# Shaping a nanobody against SPT5

The surface that the nanobody covered on transcription elongation factor SPT5 ran across several β-strands and their adjoining loops to a helical segment. It presented a mixture of aromatic, aliphatic, polar and charged side chains.

Target sequence: GSSGSSGMSRGRGRRDNELIGQTVRISQGPYKGYIGVVKDATESTARVELHSTCQTISVDRQRLTTVGSRR

Starting nanobody: QVQLQESGGGLVQAGGSLRLSCAASGQTSSINAMGWFRQAPGKEREFVALIDSRINLTYYADSVQGRFTISRDNAETTVYLQMNSLKPEDTAVYYCAARDKDGADSEEGYDYWGQGTQVTVSS

A model of the two together, with the target as the first chain:
């Protein structure tokens, strides 16, 4: 650790970090077809900042598909 | 606290038109989206239309697409549902609903509901 203070850990939220920052497409619901970046996430929901509007919406994580080079 | 009041329901012949209104009051600046749902006797409540004016989005259930139009008066916190070409299967209690910034895009994400207004379409 670079700066030590005992009792507080910063920033290894691994579950949330896997989705946060990723580009996603909304695959279901009223916002289907929108693309954006995940700004925050919980176990069930994600806040997505939409590319086209810069507005952030809350959606069910199951409605999201990550956009990227995957097979 | 947000309170929603529907108006405009009634009896109409098939092929006719009605316009529903939903007036919101209270802390309305917290509302991100408003929509309409309906429940026919013996059926589950179903989504009808949504307006999210922050992103200029309107969205409709397939069963009403092309016949219903949702709109909003920005000077007032009133949402309208123009229902044209009404069919007997559109008969239901219509509910106005609203969700704030934390509500997800599902029925469960709507925290504020009106009492409903009856629309009856006779054949």
């Amino acid at each position: 650790g670079s700066s030590g203070s005992s009792g507080m850990s910063r920033g290894r939220g691994r579950r949330d970090n896997e989705l946060i920052g990723q580009t996603v497409r909304i695959s279901q619901g009223p916002y289907k077809g929108y693309i954006g970046v995940v700004k925050d996430a919980t176990e069930s929901t994600a806040r997505v900042e939409l590319h086209s509007t810069c507005q952030t919406i809350s959606v069910d994580r199951q409605r999201l598909t990550t956009v990227g080079s995957r097979r | 606290q947000v309170q929603l009041q529907e108006s405009g329901g009634g009896l109409v012949q098939a092929g006719g038109s009605l316009r529903l209104s939903c007036a919101a009051s209270g802390q309305t600046s917290s509302i991100n989206a408003m929509g309409w749902f309906r429940q026919a006797p013996g059926k589950e409540r179903e989504f009808v239309a949504l307006i999210d004016s922050r992103i200029n989005l309107t969205y409709y259930a397939d069963s009403v697409q092309g016949r219903f139009t949702i709109s909003r008066d920005n000077a007032e916190t009133t949402v309208y549902l123009q229902m044209n070409s009404l069919k007997p299967e559109d008969t239901a209690v219509y509910y106005c609903a609203a969700r704030d910034k934390d509500g997800a895009d599902s029925e469960e994400g709507y925290d504020y509901w009106g009492q409903g207004t009856q629309v009856t379409v006779s054949s």

Every structure and every effect on binding described here came from computation, and none from experiment. Residues are numbered sequentially along each chain, without an antibody numbering scheme. Each design was built from, and compared with, the parent sequence, meaning the best one up to that point.

## 1. Positions 59, 104 and 111

The nanobody received three replacements: Y to F at position 59 in CDR2, and A to G at 104 and D to G at 111 in CDR3. The original residues had no assignable contacts, because the starting complex could not be modelled reliably.

This design was a far better predicted binder and became the parent sequence. F59 packed against target P30, G104 grazed target T45, S58, V59 and D60, and G111 made no consistent contact. Glycine may have let CDR3 lie closer to the strands, but no single replacement could be credited.

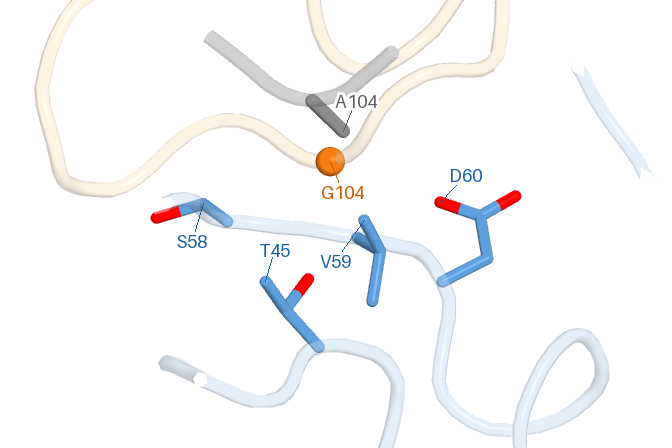
A to G at position 104, with the old side chain gray, the new one orange, and target T45, S58, V59 and D60 blue. The close-ups each come from a single predicted structure, whose polar contacts are dashed; the text goes by what most predictions agree on, which may be fewer bonds.

## 2. Position 105

The replacement was D to L at position 105. The aspartate had packed against target P30, Y31, V59 and R63, forming a salt bridge with R63 and a hydrogen bond to the backbone of D60, despite that residue's like charge.

The design scored far below the parent sequence and had no dependable binding mode. Leucine can supply neither polar interaction, which probably explained the loss.

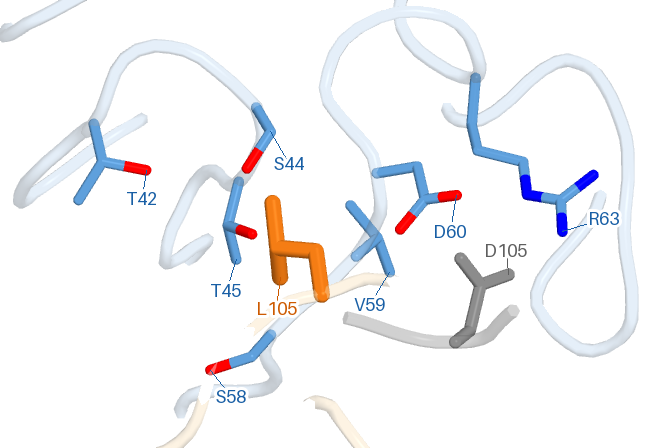
D to L at position 105, overlaid on the parent complex near target V59, D60 and R63.

## 3. Position 101

This design changed K to Y at position 101, where lysine had rested against target R47 and used its own backbone to hydrogen-bond with target R47 and S58.

A much poorer predicted binder resulted, with no reliable placement. Tyrosine keeps the same backbone groups, so its rigid ring may have fitted badly where a flexible chain had lain.

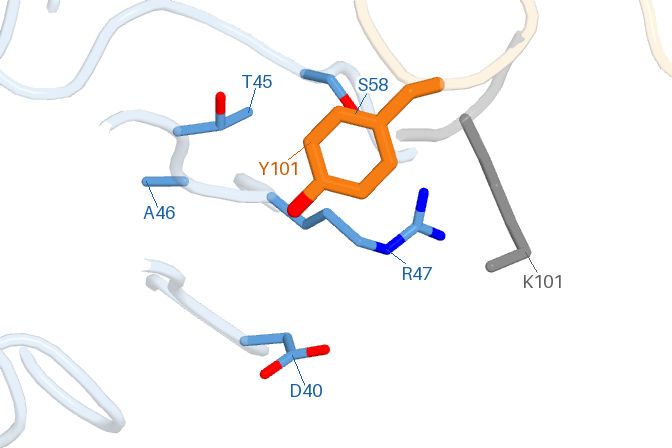
K to Y at position 101, overlaid on the parent complex near target T45, R47 and S58.

## 4. Positions 55, 59 and 104

The replacements were I to V at position 55, F to R at 59 and G to S at 104. I55 had nestled among target Y31, Y34, L50, T53 and Q55, F59 had met target P30, and G104 had skimmed the strands.

The design was expected to be a much weaker binder, and its position was uncertain. Reduced nonpolar packing, an added charge or crowding at 104 could each have contributed.

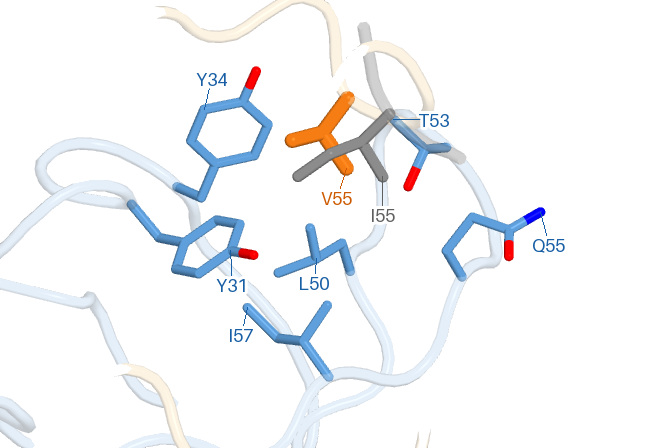
I to V at position 55, among target Y31, Y34, L50, T53, Q55 and I57.

## 5. Position 104

Here the sole replacement was G to Q at position 104, which had lightly touched target T45, S58, V59 and D60.

The design fell far below the parent sequence in score and could not be placed with confidence. The loop probably needed either glycine's small size or its backbone freedom, consistent with the earlier alanine and serine sequences.

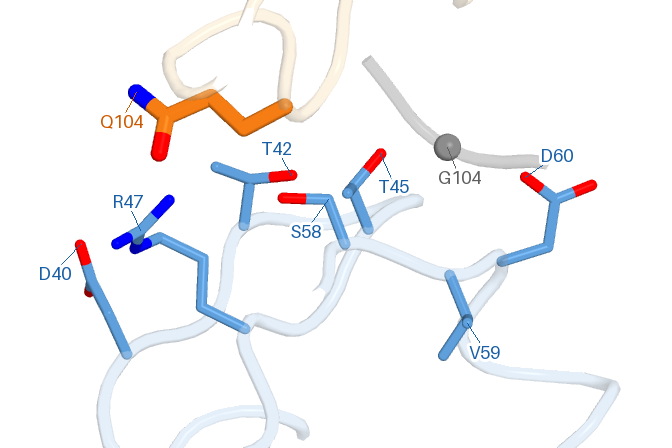
G to Q at position 104, overlaid on the parent complex near target T45, S58, V59 and D60.

## 6. Positions 57, 105 and 106

This design combined L to W at position 57, D to Y at 105 and S to E at 106. L57 had packed on target Y31, D105 had paired with target R63, and S106 had hydrogen-bonded to target D60.

It was a far poorer predicted binder, without a trustworthy model of the complex. Losing the salt bridge and bringing another acid toward D60 were plausible causes, as was tryptophan's bulk.

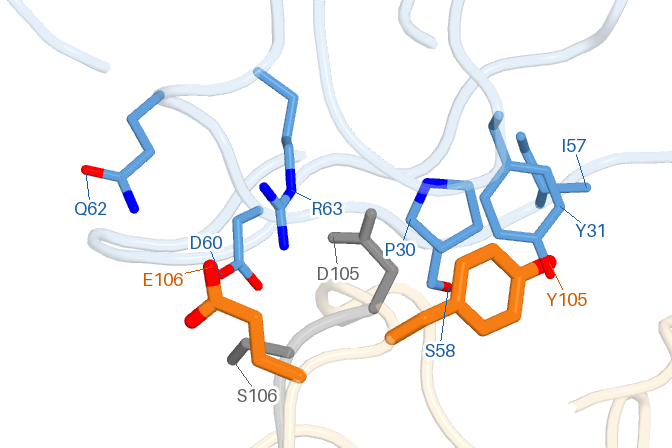
D to Y at position 105 and S to E at 106, overlaid on the parent complex near target P30, Y31, D60 and R63.

## 7. Position 102

The replacement was D to F at position 102, where aspartate had only brushed target T45 and S58.

The design scored above the parent sequence and took its place. Phenylalanine made just a glancing contact with target S58, so the contacts did not explain the gain.

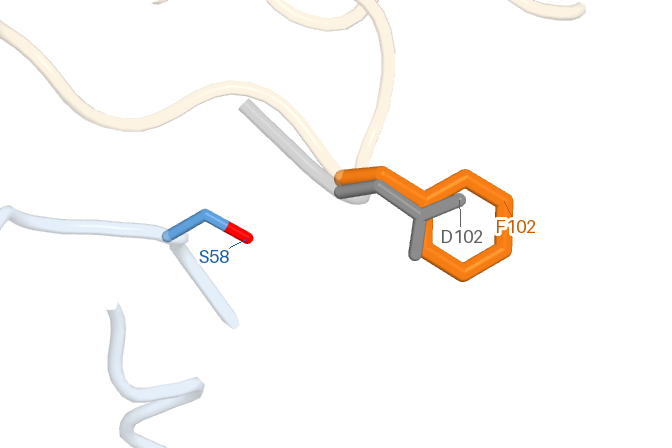
D to F at position 102, beside target S58.

## 8. Position 99

Next came R to G at position 99 in CDR3. Arginine had packed against target Y31 and hydrogen-bonded to both Y31 and the backbone of target S58.

The design was expected to be a far weaker binder, and no convincing complex emerged. Removing the side chain likely broke a link between the target's loop and strand.

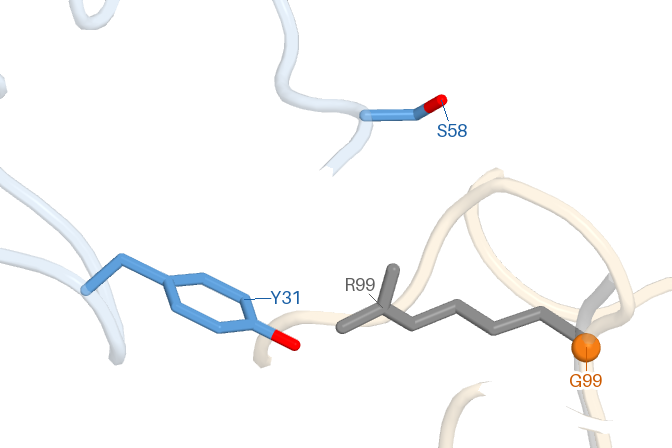
R to G at position 99, overlaid on the parent complex near target Y31 and S58.

## 9. Position 32

In CDR1, the replacement was N to E at position 32. Asparagine had made only marginal contact with target T56.

This was a better predicted binder and became the parent sequence. Glutamate formed a salt bridge with target R47, probably because it offered both the complementary charge and enough reach.

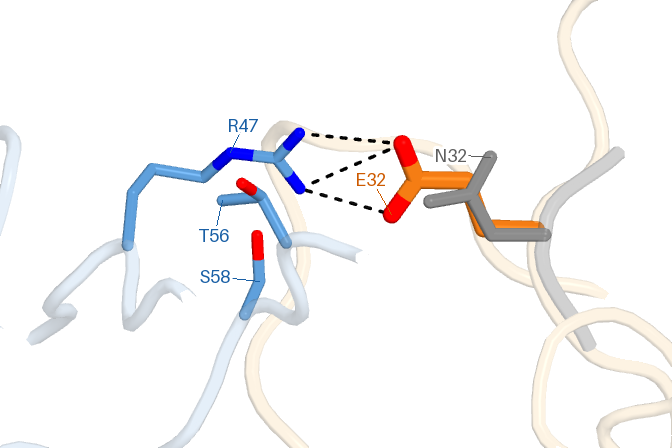
N to E at position 32, near target R47, T56 and S58.

## 10. Positions 32, 103 and 106

The replacements were E to N at position 32, G to Y at 103 and S to P at 106. E32 had paired with target R47, G103 had skimmed target T45 and S58, and S106 had bonded to target D60.

The design scored far below the parent sequence, with its placement unresolved. Asparagine had been tolerated earlier, so the bulky tyrosine or restrictive proline probably added to the loss.

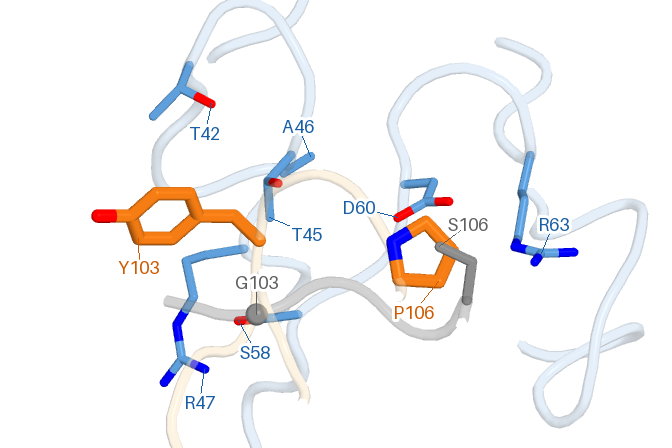
S to P at position 106 and G to Y at 103, overlaid on the parent complex near target T45, S58 and D60.

## 11. Positions 32, 52 and 105

Three acids were exchanged: E to Y at position 32, D to I at 52 and D to R at 105. E32 and D105 had formed salt bridges with target R47 and R63, while D52 had packed against and hydrogen-bonded to target Y31.

The nanobody was a much poorer predicted binder and adopted a different orientation. Y32 hydrogen-bonded to target T23 and packed on target H51, I52 grazed the same pair, and R105 brushed target K39. These contacts apparently could not make up for the lost polar anchors.

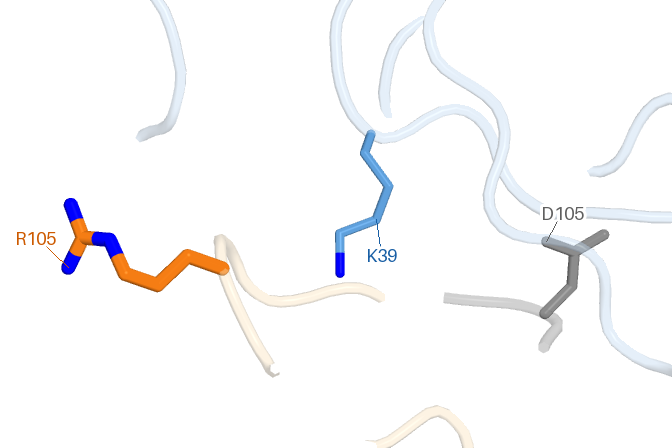
D to R at position 105, near target K39, with the parent nanobody overlaid on this design's complex.

## 12. Position 101

The replacement was K to R at position 101, whose backbone had hydrogen-bonded to target S58.

The design scored about level with the parent sequence, which was retained. The backbone bond persisted, although the arginine lay near the like-charged target R47. A long, flexible side chain seemed acceptable here, unlike tyrosine.

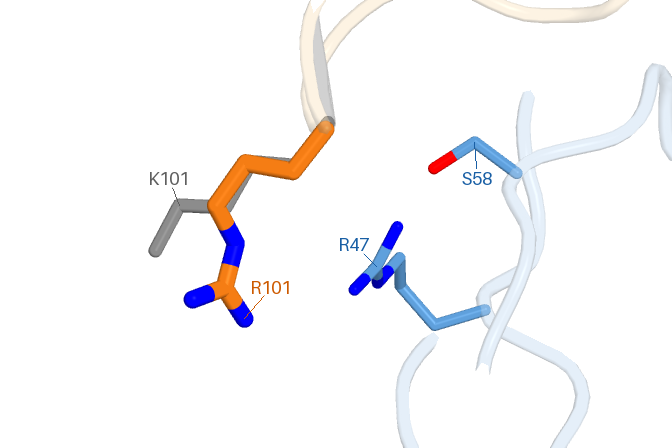
K to R at position 101, beside target R47 and S58.

## 13. Position 102

This design made the reversal F to D at position 102. In the current parent sequence, phenylalanine had barely reached target T45.

The result was a comparable predicted binder, and F102 stayed. Aspartate made no lasting contact. Phenylalanine's earlier advantage was not evident with E32 present, suggesting that it depended on context.

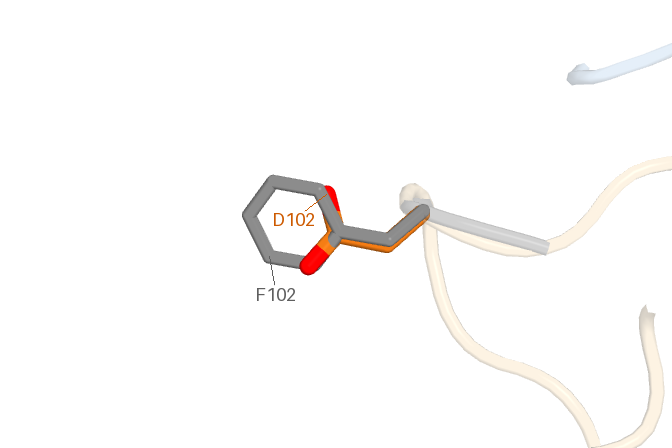
F to D at position 102, with no target residue close enough to be drawn.

## 14. Position 32

The replacement E to K at position 32 reversed the charge of the residue that had paired with target R47.

The design was expected to be a far weaker binder. Lysine found no steady partner, and the nanobody shifted. Its L50 and D52 lost their packing on target Y31, and its R54 lost a hydrogen bond to the backbone of target T56. New contacts, from nanobody D52 to target Q55 and nanobody L57 to target P30 and Y34, did not compensate. Repulsion from R47 was a likely trigger.

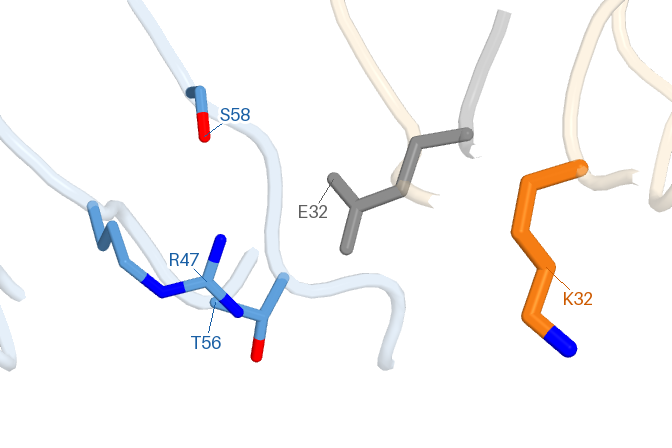
E to K at position 32, near target R47, T56 and S58.

## 15. Position 52

Here the change was D to E at position 52, where aspartate had both packed on and hydrogen-bonded to target Y31.

The design scored far below the parent sequence. Glutamate kept the hydrogen bond but not the packing. Nanobody I55 also lost contact with Y31, and nanobody R54 let go of target Q55 and T56. One extra methylene apparently disturbed the fit of CDR2.

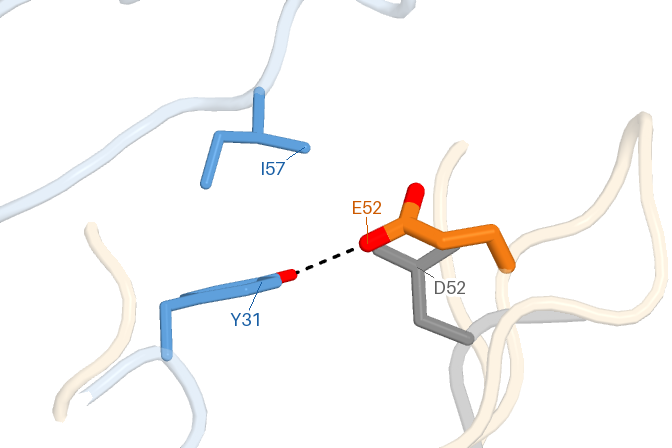
D to E at position 52, beside target Y31 and I57.

## 16. Positions 50, 55 and 99

The nanobody replacements were L to F at position 50, I to N at 55 and R to I at 99. All three original residues had packed on target Y31, with nanobody L50 also touching target P30 and I55 reaching target Y34 and L50.

The design was a far poorer predicted binder and lacked a reliable orientation. A polar residue in a largely nonpolar patch, the loss of R99's hydrogen bonds, or crowding at 50 might have been responsible.

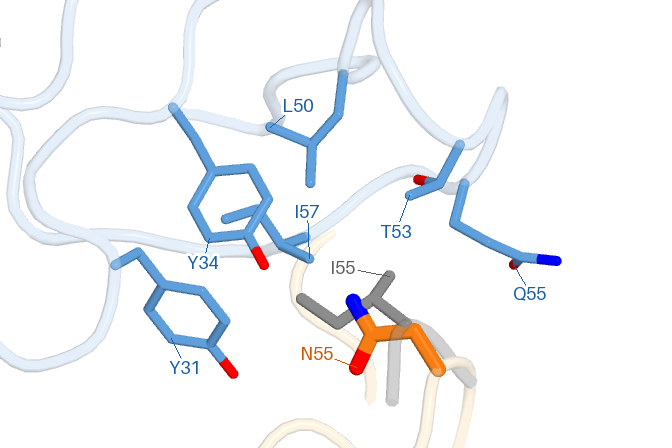
I to N at position 55, overlaid on the parent complex among target Y31, Y34, L50, T53 and Q55.

## 17. Positions 32, 55 and 106

These replacements were chemically conservative: E to D at position 32, I to L at 55 and S to A at 106. The original residues had engaged target R47, the patch around target Y34, and target D60, respectively.

The design scored far below the parent sequence and could not be confidently positioned. A shorter acid, altered branching and a missing hydroxyl were all possible, inseparable causes.

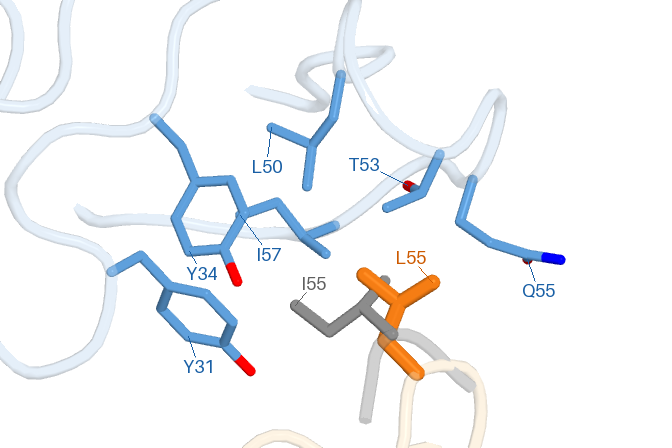
I to L at position 55, overlaid on the parent complex among target Y31, Y34, L50, T53 and Q55.

## 18. Position 103

The replacement was G to H at position 103, which had lightly contacted target T45 and S58.

This design was expected to be a weaker binder. Histidine made the same faint contacts, and nanobody K101 gained packing on target R47. The contacts did not account for the decline, though lost glycine flexibility might have.

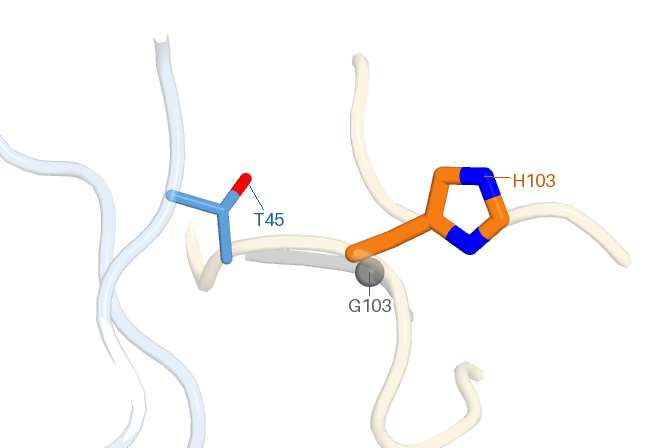
G to H at position 103, beside target T45.

## What the predictions favored

Design 9 was the best overall, carrying E32, F59, F102, G104 and G111. It was a far better predicted binder than the start, although its modelled interface was only moderately certain.

Final nanobody: QVQLQESGGGLVQAGGSLRLSCAASGQTSSIEAMGWFRQAPGKEREFVALIDSRINLTFYADSVQGRFTISRDNAETTVYLQMNSLKPEDTAVYYCAARDKFGGDSEEGYGYWGQGTQVTVSS

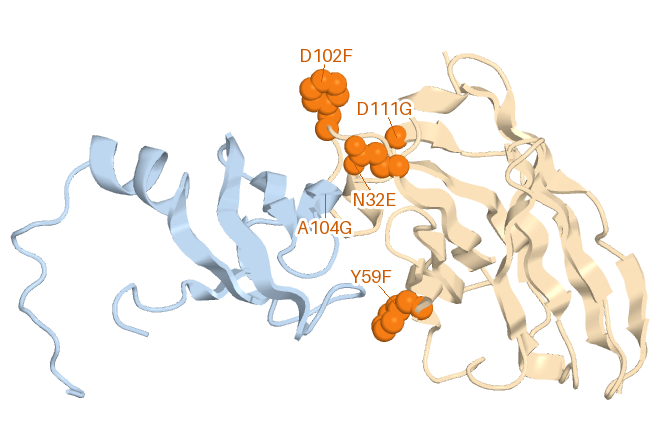
The final complex, with the target pale blue, the nanobody pale orange, and side chains that differ from the start as orange spheres.

The predictions favored close packing around target P30 and Y31, supplied by nanobody L50, I55, L57 and F59, with isoleucine extending into the patch around target Y34. They also favored a short acid at nanobody position 52 and arginine at 99, both hydrogen-bonding to Y31. Nanobody R54, R99 and K101 added backbone-mediated bonds with target T56 and S58.

Target R47 and R63 were best met by acids, glutamate at nanobody position 32 and aspartate at 105, while the small hydroxyl side chain at 106 served target D60. Glycine was preferred at nanobody 103 and 104, position 101 accepted lysine or arginine, and 102 was comparatively permissive. The predictions disfavored a positive charge at 32, a longer acid at 52, a ring at 101, bulk at 103 or 104, and loss of the polar groups at 99 or 105.